The target was a nuclear transport factor 2 family protein from Pseudomonadota: MSNSIVDPAIAGLIADVVHIGSGYDMDNMDRLYTADEIFLILTAEGEVIRRTRAVFDEFRAHPDAGEPLATEYRALQVEQQGGNAVALLDRRMSPQAPPARRALRLRRGPDRWAVAGEIVTPSPGREGEGGAFPPLRRRA

The starting design was a 64-residue minibinder: SNVREILKYIERALEKAKDPARFIQMFIESQAFLERQKEALRKIRDGDREAFEELKRLVKEAEQ

Predicted starting complex, target first:
């Protein structure tokens, strides 16, 4: 159990990232991420794919964008040092997917905390979802 | 402070990733680690994977 002092606003940011992100609501996601933010996706094959925030256009255009579907998450560890933090969490990318690990690099800006980096480790065992970013959302 | 879960995540990333340097650099930039721990991370980023054992030891010492 961590005994670090952690700004409560970080928990709010994480919850917002999960909730807003699960609906692919990129207009609202834009406010949660720094302009220079980078995604790193570790594929099932061990490749490391780097994406910029330009990927938000792909989320916006995704045919399954809609209401939030997978808003539960568990924060495994949050560590803050001054205006920098890291959060490690488990979350589902869709209601049918197993939980997958995410790491968020967080930075305090002038008005709010924001995500400055994100590492995506795809859920194992879902073909077509492992390396996908945006992840596939299954529709009934 | 305590970074054990983050360390476990890094270990799994090192086992899987063909080129983990960007992953390691992101953790260096996060400031979640003490300076001697960051020195070990820099070695790992630069290809010295054996420095991960040094990182594990330094984390254990910091938790004492």
């Amino acid at each position: 159990m961590s005994n670090s002092i952690v700004d409560p606003a970080i928990a709010g940011l994480i919850a917002d990232v999960v909730h807003i992100g699960s609906g692919y609501d990129m207009d609202n996601m834009d406010r949660l991420y720094t302009a220079d933010e980078i995604f790193l996706i570790l594929t099932a094959e061990g490749e490391v794919i780097r994406r910029t925030r330009a990927v938000f256009d792909e989320f916006r255009a995704h045919p399954d964008a809609g209401e939030p579907l997978a808003t539960e998450y568990r924060a495994l560890q949050v560590e803050q040092q001054g205006g920098n933090a890291v959060a490690l969490l488990d979350r589902r990318m869709s209601p049918q997917a197993p939980p997958a690990r995410r790491a968020l690099r967080l930075r305090r800006g002038p008005d709010r905390w924001a995500v400055a980096g994100e590492i995506v480790t795809p859920s194992p065992g879902r073909e077509g979802e492992g390396g996908a970013f945006p992840p596939l959302r299954r529709r009934a | 402070s305590n970074v054990r879960e983050i360390l476990k995540y890094i270990e799994r990333a090192l086992e899987k990733a063909k080129d983990p340097a960007r992953f390691i650099q992101m953790f260096i930039e996060s400031q979640a680690f003490l300076e001697r721990q960051k020195e070990a991370l820099r070695k790992i980023r630069d290809g010295d994977r054996e420095a991960f054992e040094e990182l594990k030891r330094l984390v254990k010492e910091a938790e004492q």

The site lay mostly on the target's strands, where hydrophobic L40, L42, V48, V86, A103 and I119 were accompanied by polar E47, Q77, E79 and R105. The binder covered it with its first two helices and the adjoining loops. All structures and binding outcomes here were computed, not measured.

## Step 1: positions 22 and 29

Swapping R to N at position 22 and E to W at position 29 made the binder rank far worse than the start. In its second helix, R22 had rested on target L40, and E29 had formed a salt bridge with target R105. Tryptophan cannot supply that charge pairing, but the variant could not be placed reliably, and neither swap could be blamed alone.

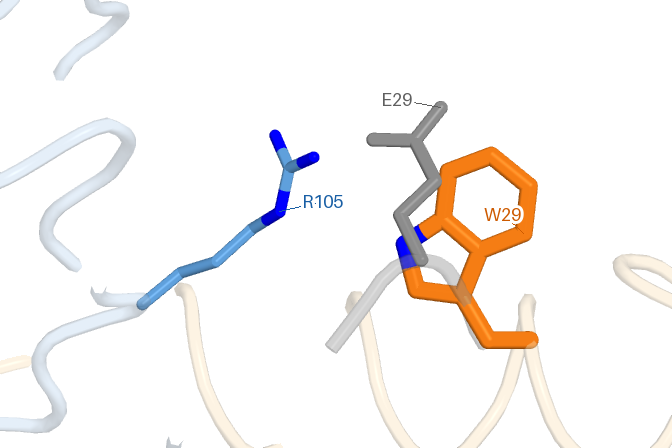
E to W at position 29, overlaid on the earlier pose near target R105, with the old side chain gray, the new one orange and target residues blue. Each close-up shows one of several predicted models, with close polar atoms joined by dashes; the text follows the consensus of the predictions, so the two can differ.

## Step 2: positions 12 and 22

With R to Y at position 12 and R to P at position 22, the design ranked better than the start. In the first helix, R12 had lacked a steady partner, whereas Y12 lay against target P124 and E127 and hydrogen-bonded to the latter. Binder P22 kept the contact with target L40 while removing a positive charge near target R50. Added contact, reduced repulsion or both may have helped, and both swaps were carried forward.

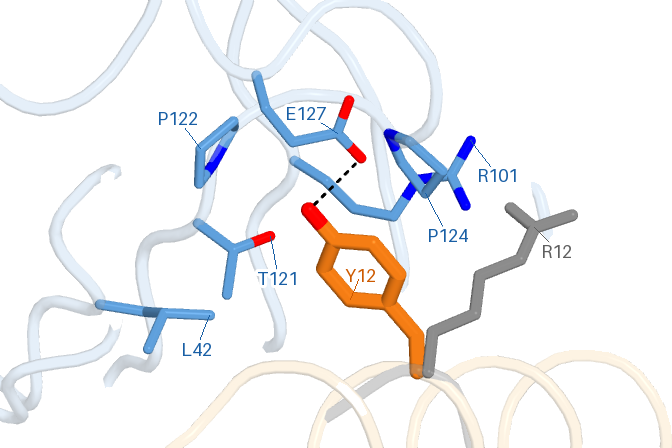
R to Y at position 12, with target residues including P124 and E127.

## Step 3: positions 4 and 23

R to K at position 4 and F to Y at position 23 together ranked worse than the best design so far. Either residue at position 4 only grazed target Q77. Binder Y23 retained the phenylalanine's contacts with target L40, L42, V48 and I119, adding T121 and a hydrogen bond to the L42 backbone. Burying a hydroxyl among hydrophobic groups may have cost more than that bond returned.

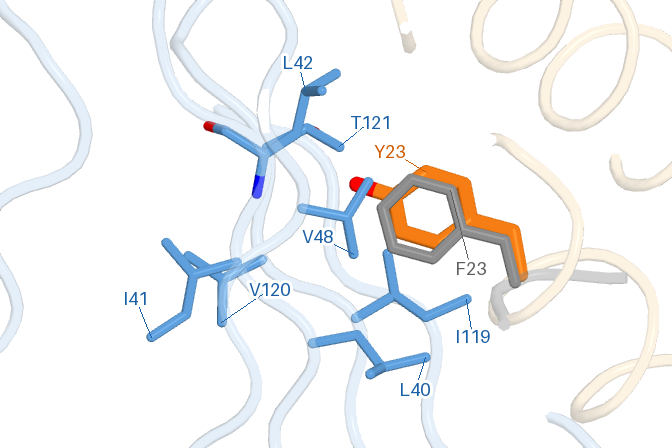
F to Y at position 23, among target L40, L42, V48, I119 and T121.

## Step 4: positions 4 and 16

The ranking stayed about the same after R to W at position 4 and K to R at position 16, both in the first helix. Tryptophan, like arginine, merely brushed target Q77. Binder K16 had skimmed target L42, G46 and E127, while its replacement formed a salt bridge with E127. Water competes for such pairs, which may explain the lack of gain. Neither swap was kept.

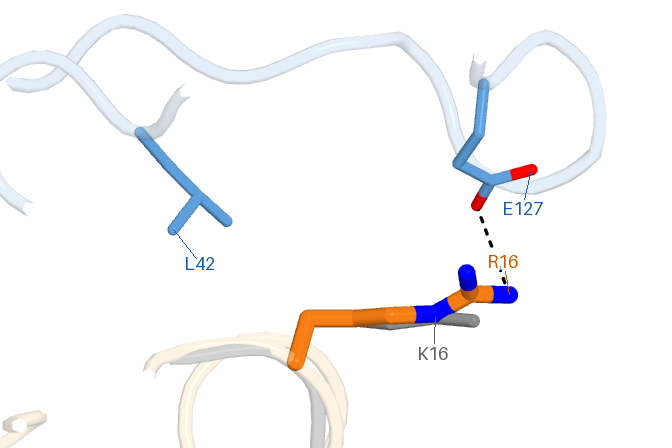
K to R at position 16, with target L42 and E127.

## Step 5: position 19

On its own, D to F at position 19 ranked far worse. Binder D19, in the loop between the first two helices, had made only glancing contact with target V48, yet the variant had no dependable bound arrangement. The contacts did not explain this; perhaps aspartate supported the loop's shape.

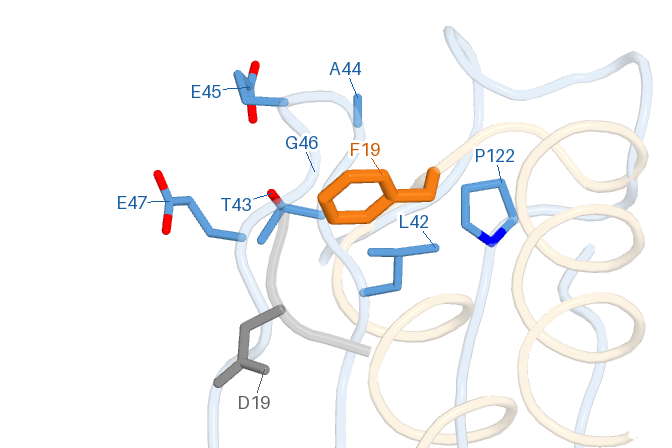
D to F at position 19, overlaid on the earlier pose near target L42, G46 and E47.

## Step 6: positions 26 and 31

A variant with M to H at position 26 and Q to K at position 31 ranked about level with the best design so far and was not adopted. In the second helix, H26 kept methionine's contacts with target R105, G117, E118 and I119, lost L40 and hydrogen-bonded to the A103 backbone, possibly an even trade. Loop position 31 touched target N84 with either side chain.

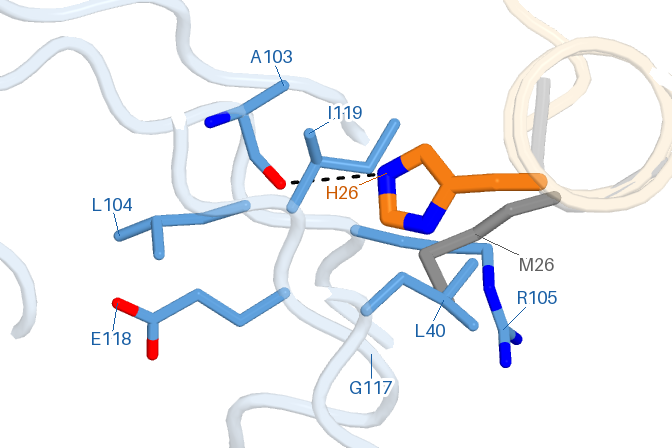
M to H at position 26, with target L40, A103, R105 and I119.

## Step 7: position 32

The single swap of A to I at position 32 ranked better. In the loop after the second helix, alanine had scarcely reached target E79, Q81 and V86, whereas isoleucine settled against E79, A85 and V86, probably filling unused space. Elsewhere, binder S1 and N2 gained hydrogen bonds to target E79, and binder M26 lost contact with target R105. I32 joined the best design so far.

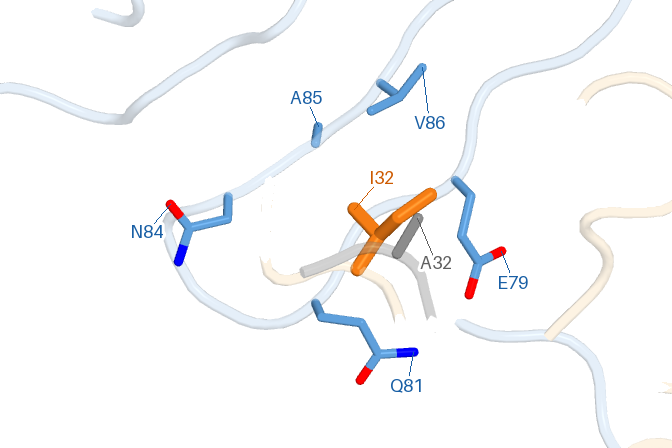
A to I at position 32, beside target E79, A85 and V86.

## Step 8: positions 19 and 63

Combining D to V at position 19 with E to T at position 63 ranked far worse. No trustworthy placement emerged for this variant. Binder D19 had only brushed target V48, and binder E63, in the fourth helix, had no steady target contact. Together with step 5, this cast suspicion on losing the aspartate, although the valine swap was not tested alone.

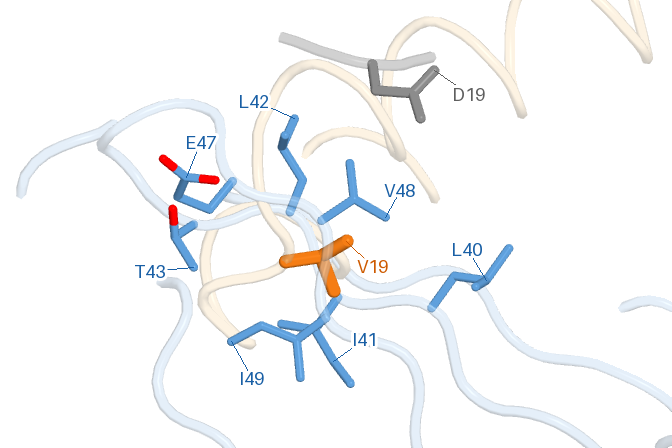
D to V at position 19, overlaid on the earlier pose near target L42, E47 and V48.

## Step 9: positions 17 and 63

The design ranked worse with A to L at position 17 and E to H at position 63. Loop residue A17 had lightly touched target L42, G46 and V48; leucine pressed against L42 and V48, while position 63 stayed off the interface. Hydrogen bonds from binder N2 to target Q77 and E79, and from binder Y9 to the target R101 backbone, disappeared. The extra bulk may have nudged the binder out of position.

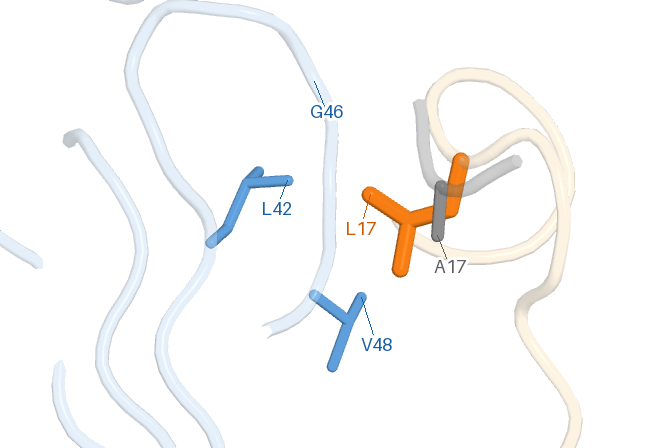
A to L at position 17, with target L42, G46 and V48.

## Step 10: positions 23 and 27

Swapping F to L at position 23 and F to I at position 27 ranked worse. In the second helix, L23 held on to target L40, V48 and I119 but lost L42. Binder I27 kept target I119 but lost A103. Although binder I32 gained contact with target Q81, the smaller side chains probably covered the hydrophobic patch less fully than the rings had.

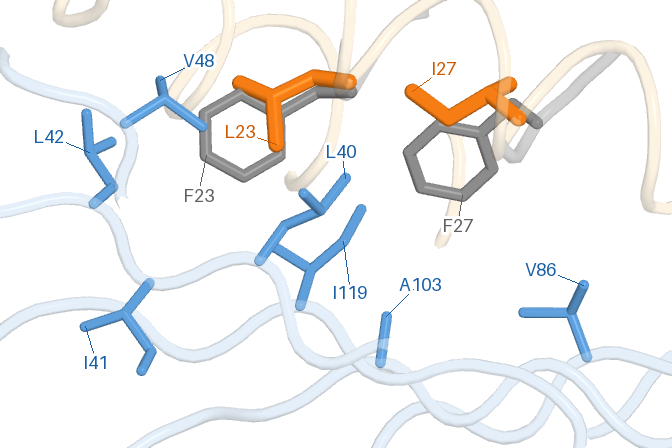
F to L at position 23 and F to I at position 27, with target L40, L42, V48, A103 and I119.

## Step 11: positions 3 and 17

V to L at position 3, paired with A to F at position 17, ranked far worse. Position 3 touched target E79 either way. Where alanine had made little contact, binder F17 leaned on target L42, V48 and T121. Binder N2, R4 and Y9 lost hydrogen bonds to target E79, Q77 and R101, respectively. As in step 9, a larger residue at position 17 seemed to gain local contact at the expense of distant bonds.

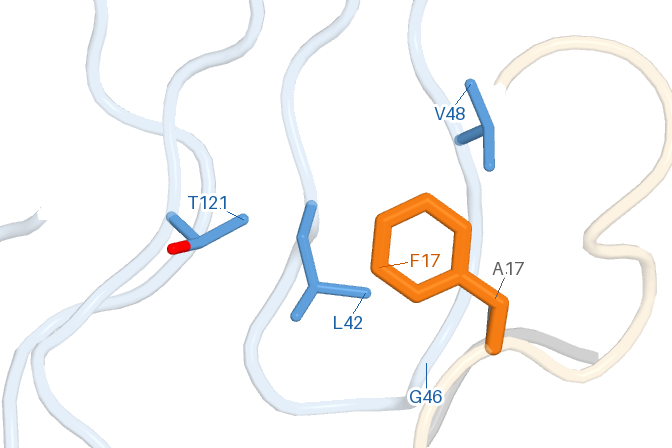
A to F at position 17, with target L42, G46, V48 and T121.

## Step 12: positions 29 and 32

After E to Y at position 29 and I to L at position 32, the design ranked worse. Binder Y29 lay against target R105 without glutamate's salt bridge or backbone hydrogen bond. Binder L32 still met target E79 and V86 but traded A85 for Q80. The binder's first three residues lost contacts with target E79, though its M26 regained target R105. Either the lost charge or the altered branching could have been responsible.

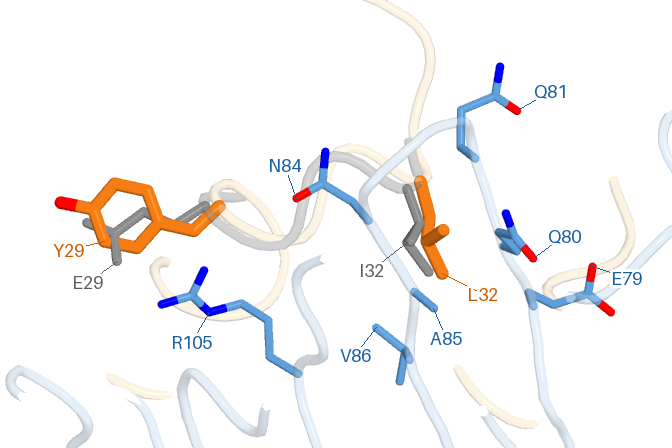
E to Y at position 29 and I to L at position 32, with target E79, Q80, A85, V86 and R105.

## Step 13: positions 1 and 26

S to L at position 1 with M to H at position 26 ranked worse. Binder S1 had hydrogen-bonded to target S2 and E79, whereas leucine only skimmed E79 and Q81. Binder H26 gave up target I38 and L40, met R105 and E118, and again bonded to the A103 backbone. Binder N2 and E29 each lost a backbone hydrogen bond. Histidine had been tolerated in step 6, making position 1 the likelier cause, though the surrounding sequence differed.

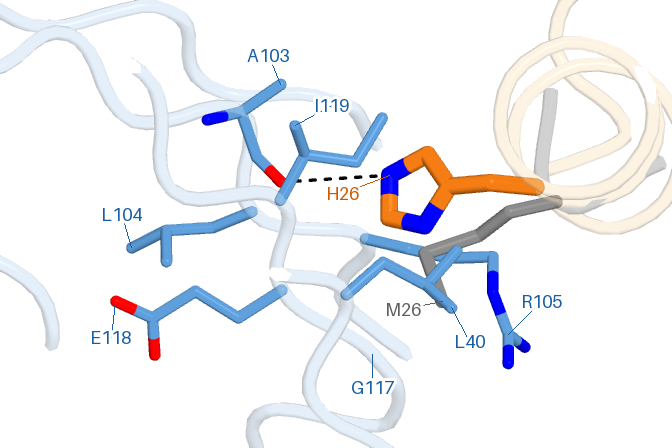
M to H at position 26, near target L40, A103, R105 and E118.

## Step 14: position 23

Changing only F to S at position 23 made the design rank far worse. The ring had spanned target L40, L42, V48 and I119, and with serine the binder could not be positioned with confidence. A small polar group presumably left that hydrophobic surface uncovered.

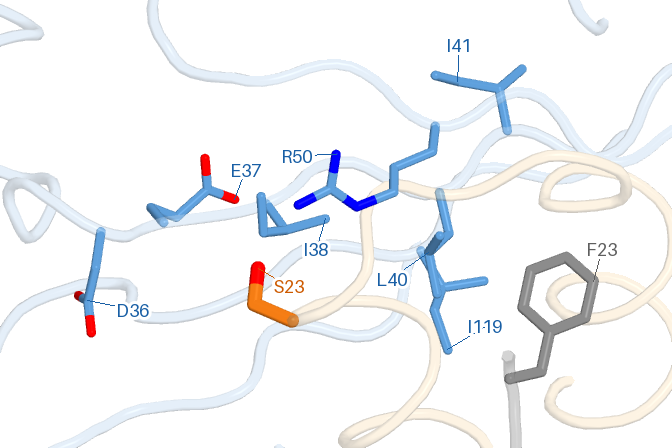
F to S at position 23, overlaid on the earlier pose near target I38, L40 and I119.

## Step 15: position 27

F to R at position 27 ranked far worse than the best design so far. Phenylalanine had sat on target A103 and I119, and the variant yielded no reliable complex. Those nonpolar side chains cannot compensate a buried charge, a likely reason arginine fared poorly.

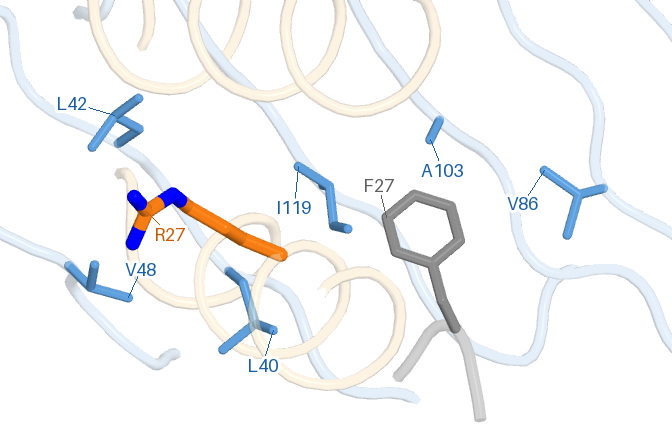
F to R at position 27, overlaid on the earlier pose near target V86, A103 and I119.

## Step 16: positions 26 and 32

With M to W at position 26 and I to N at position 32, the variant ranked far worse. Binder W26 lost target I38 but added A103, L104 and R105. It made a backbone hydrogen bond to target R105, while binder E29 lost its own. Binder N32 still touched target A85 and V86 and bonded to the backbones of E79 and N84. Crowding by tryptophan or the burial of a polar amide may have outweighed these additions.

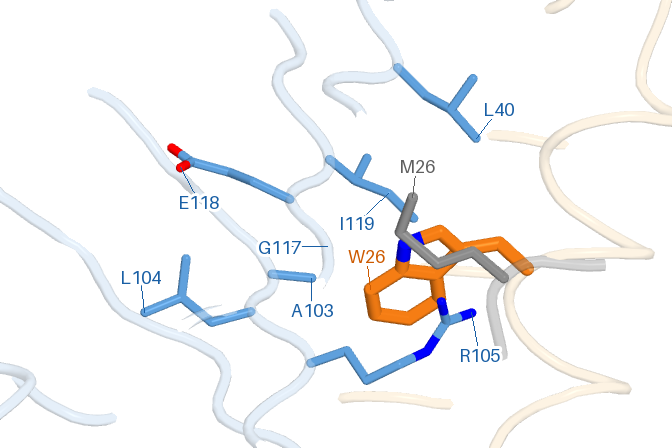
M to W at position 26, with target L40, A103, L104, R105 and I119.

## The final design and what the target wanted

The best design overall came from step 7: SNVREILKYIEYALEKAKDPAPFIQMFIESQIFLERQKEALRKIRDGDREAFEELKRLVKEAEQ

It carried R to Y at position 12, R to P at position 22 and A to I at position 32, and ranked far better than the start, with a confidently predicted interface.

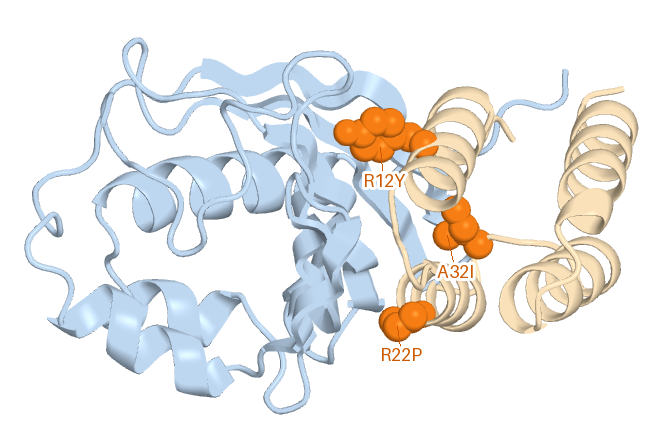
The final complex, with the target pale blue, the binder pale orange and side chains that differ from the start as orange spheres.

The predictions favored a hydrophobic center, with binder F23 and F27 covering target L40, L42, V48, A103 and I119, and binder M26 alongside, where histidine was tolerated once. Around it, they favored isoleucine at position 32 against target V86, and the pair of Y12 near target E127 and P22 on target L40. The best design also kept salt bridges from binder K18 and E29 to target E47 and R105, binder Y9 against the strands, and N-terminal hydrogen bonds to target Q77 and E79, though none was tested in isolation.

The predictions argued against smaller or more polar residues at positions 23 and 27, and against hydrophobic replacements for binder D19. Paired swaps further suggested keeping position 17 small and avoiding tryptophan at position 26 together with asparagine at position 32. Extra local contact often failed to improve the ranking, especially when several hydrogen bonds were lost elsewhere.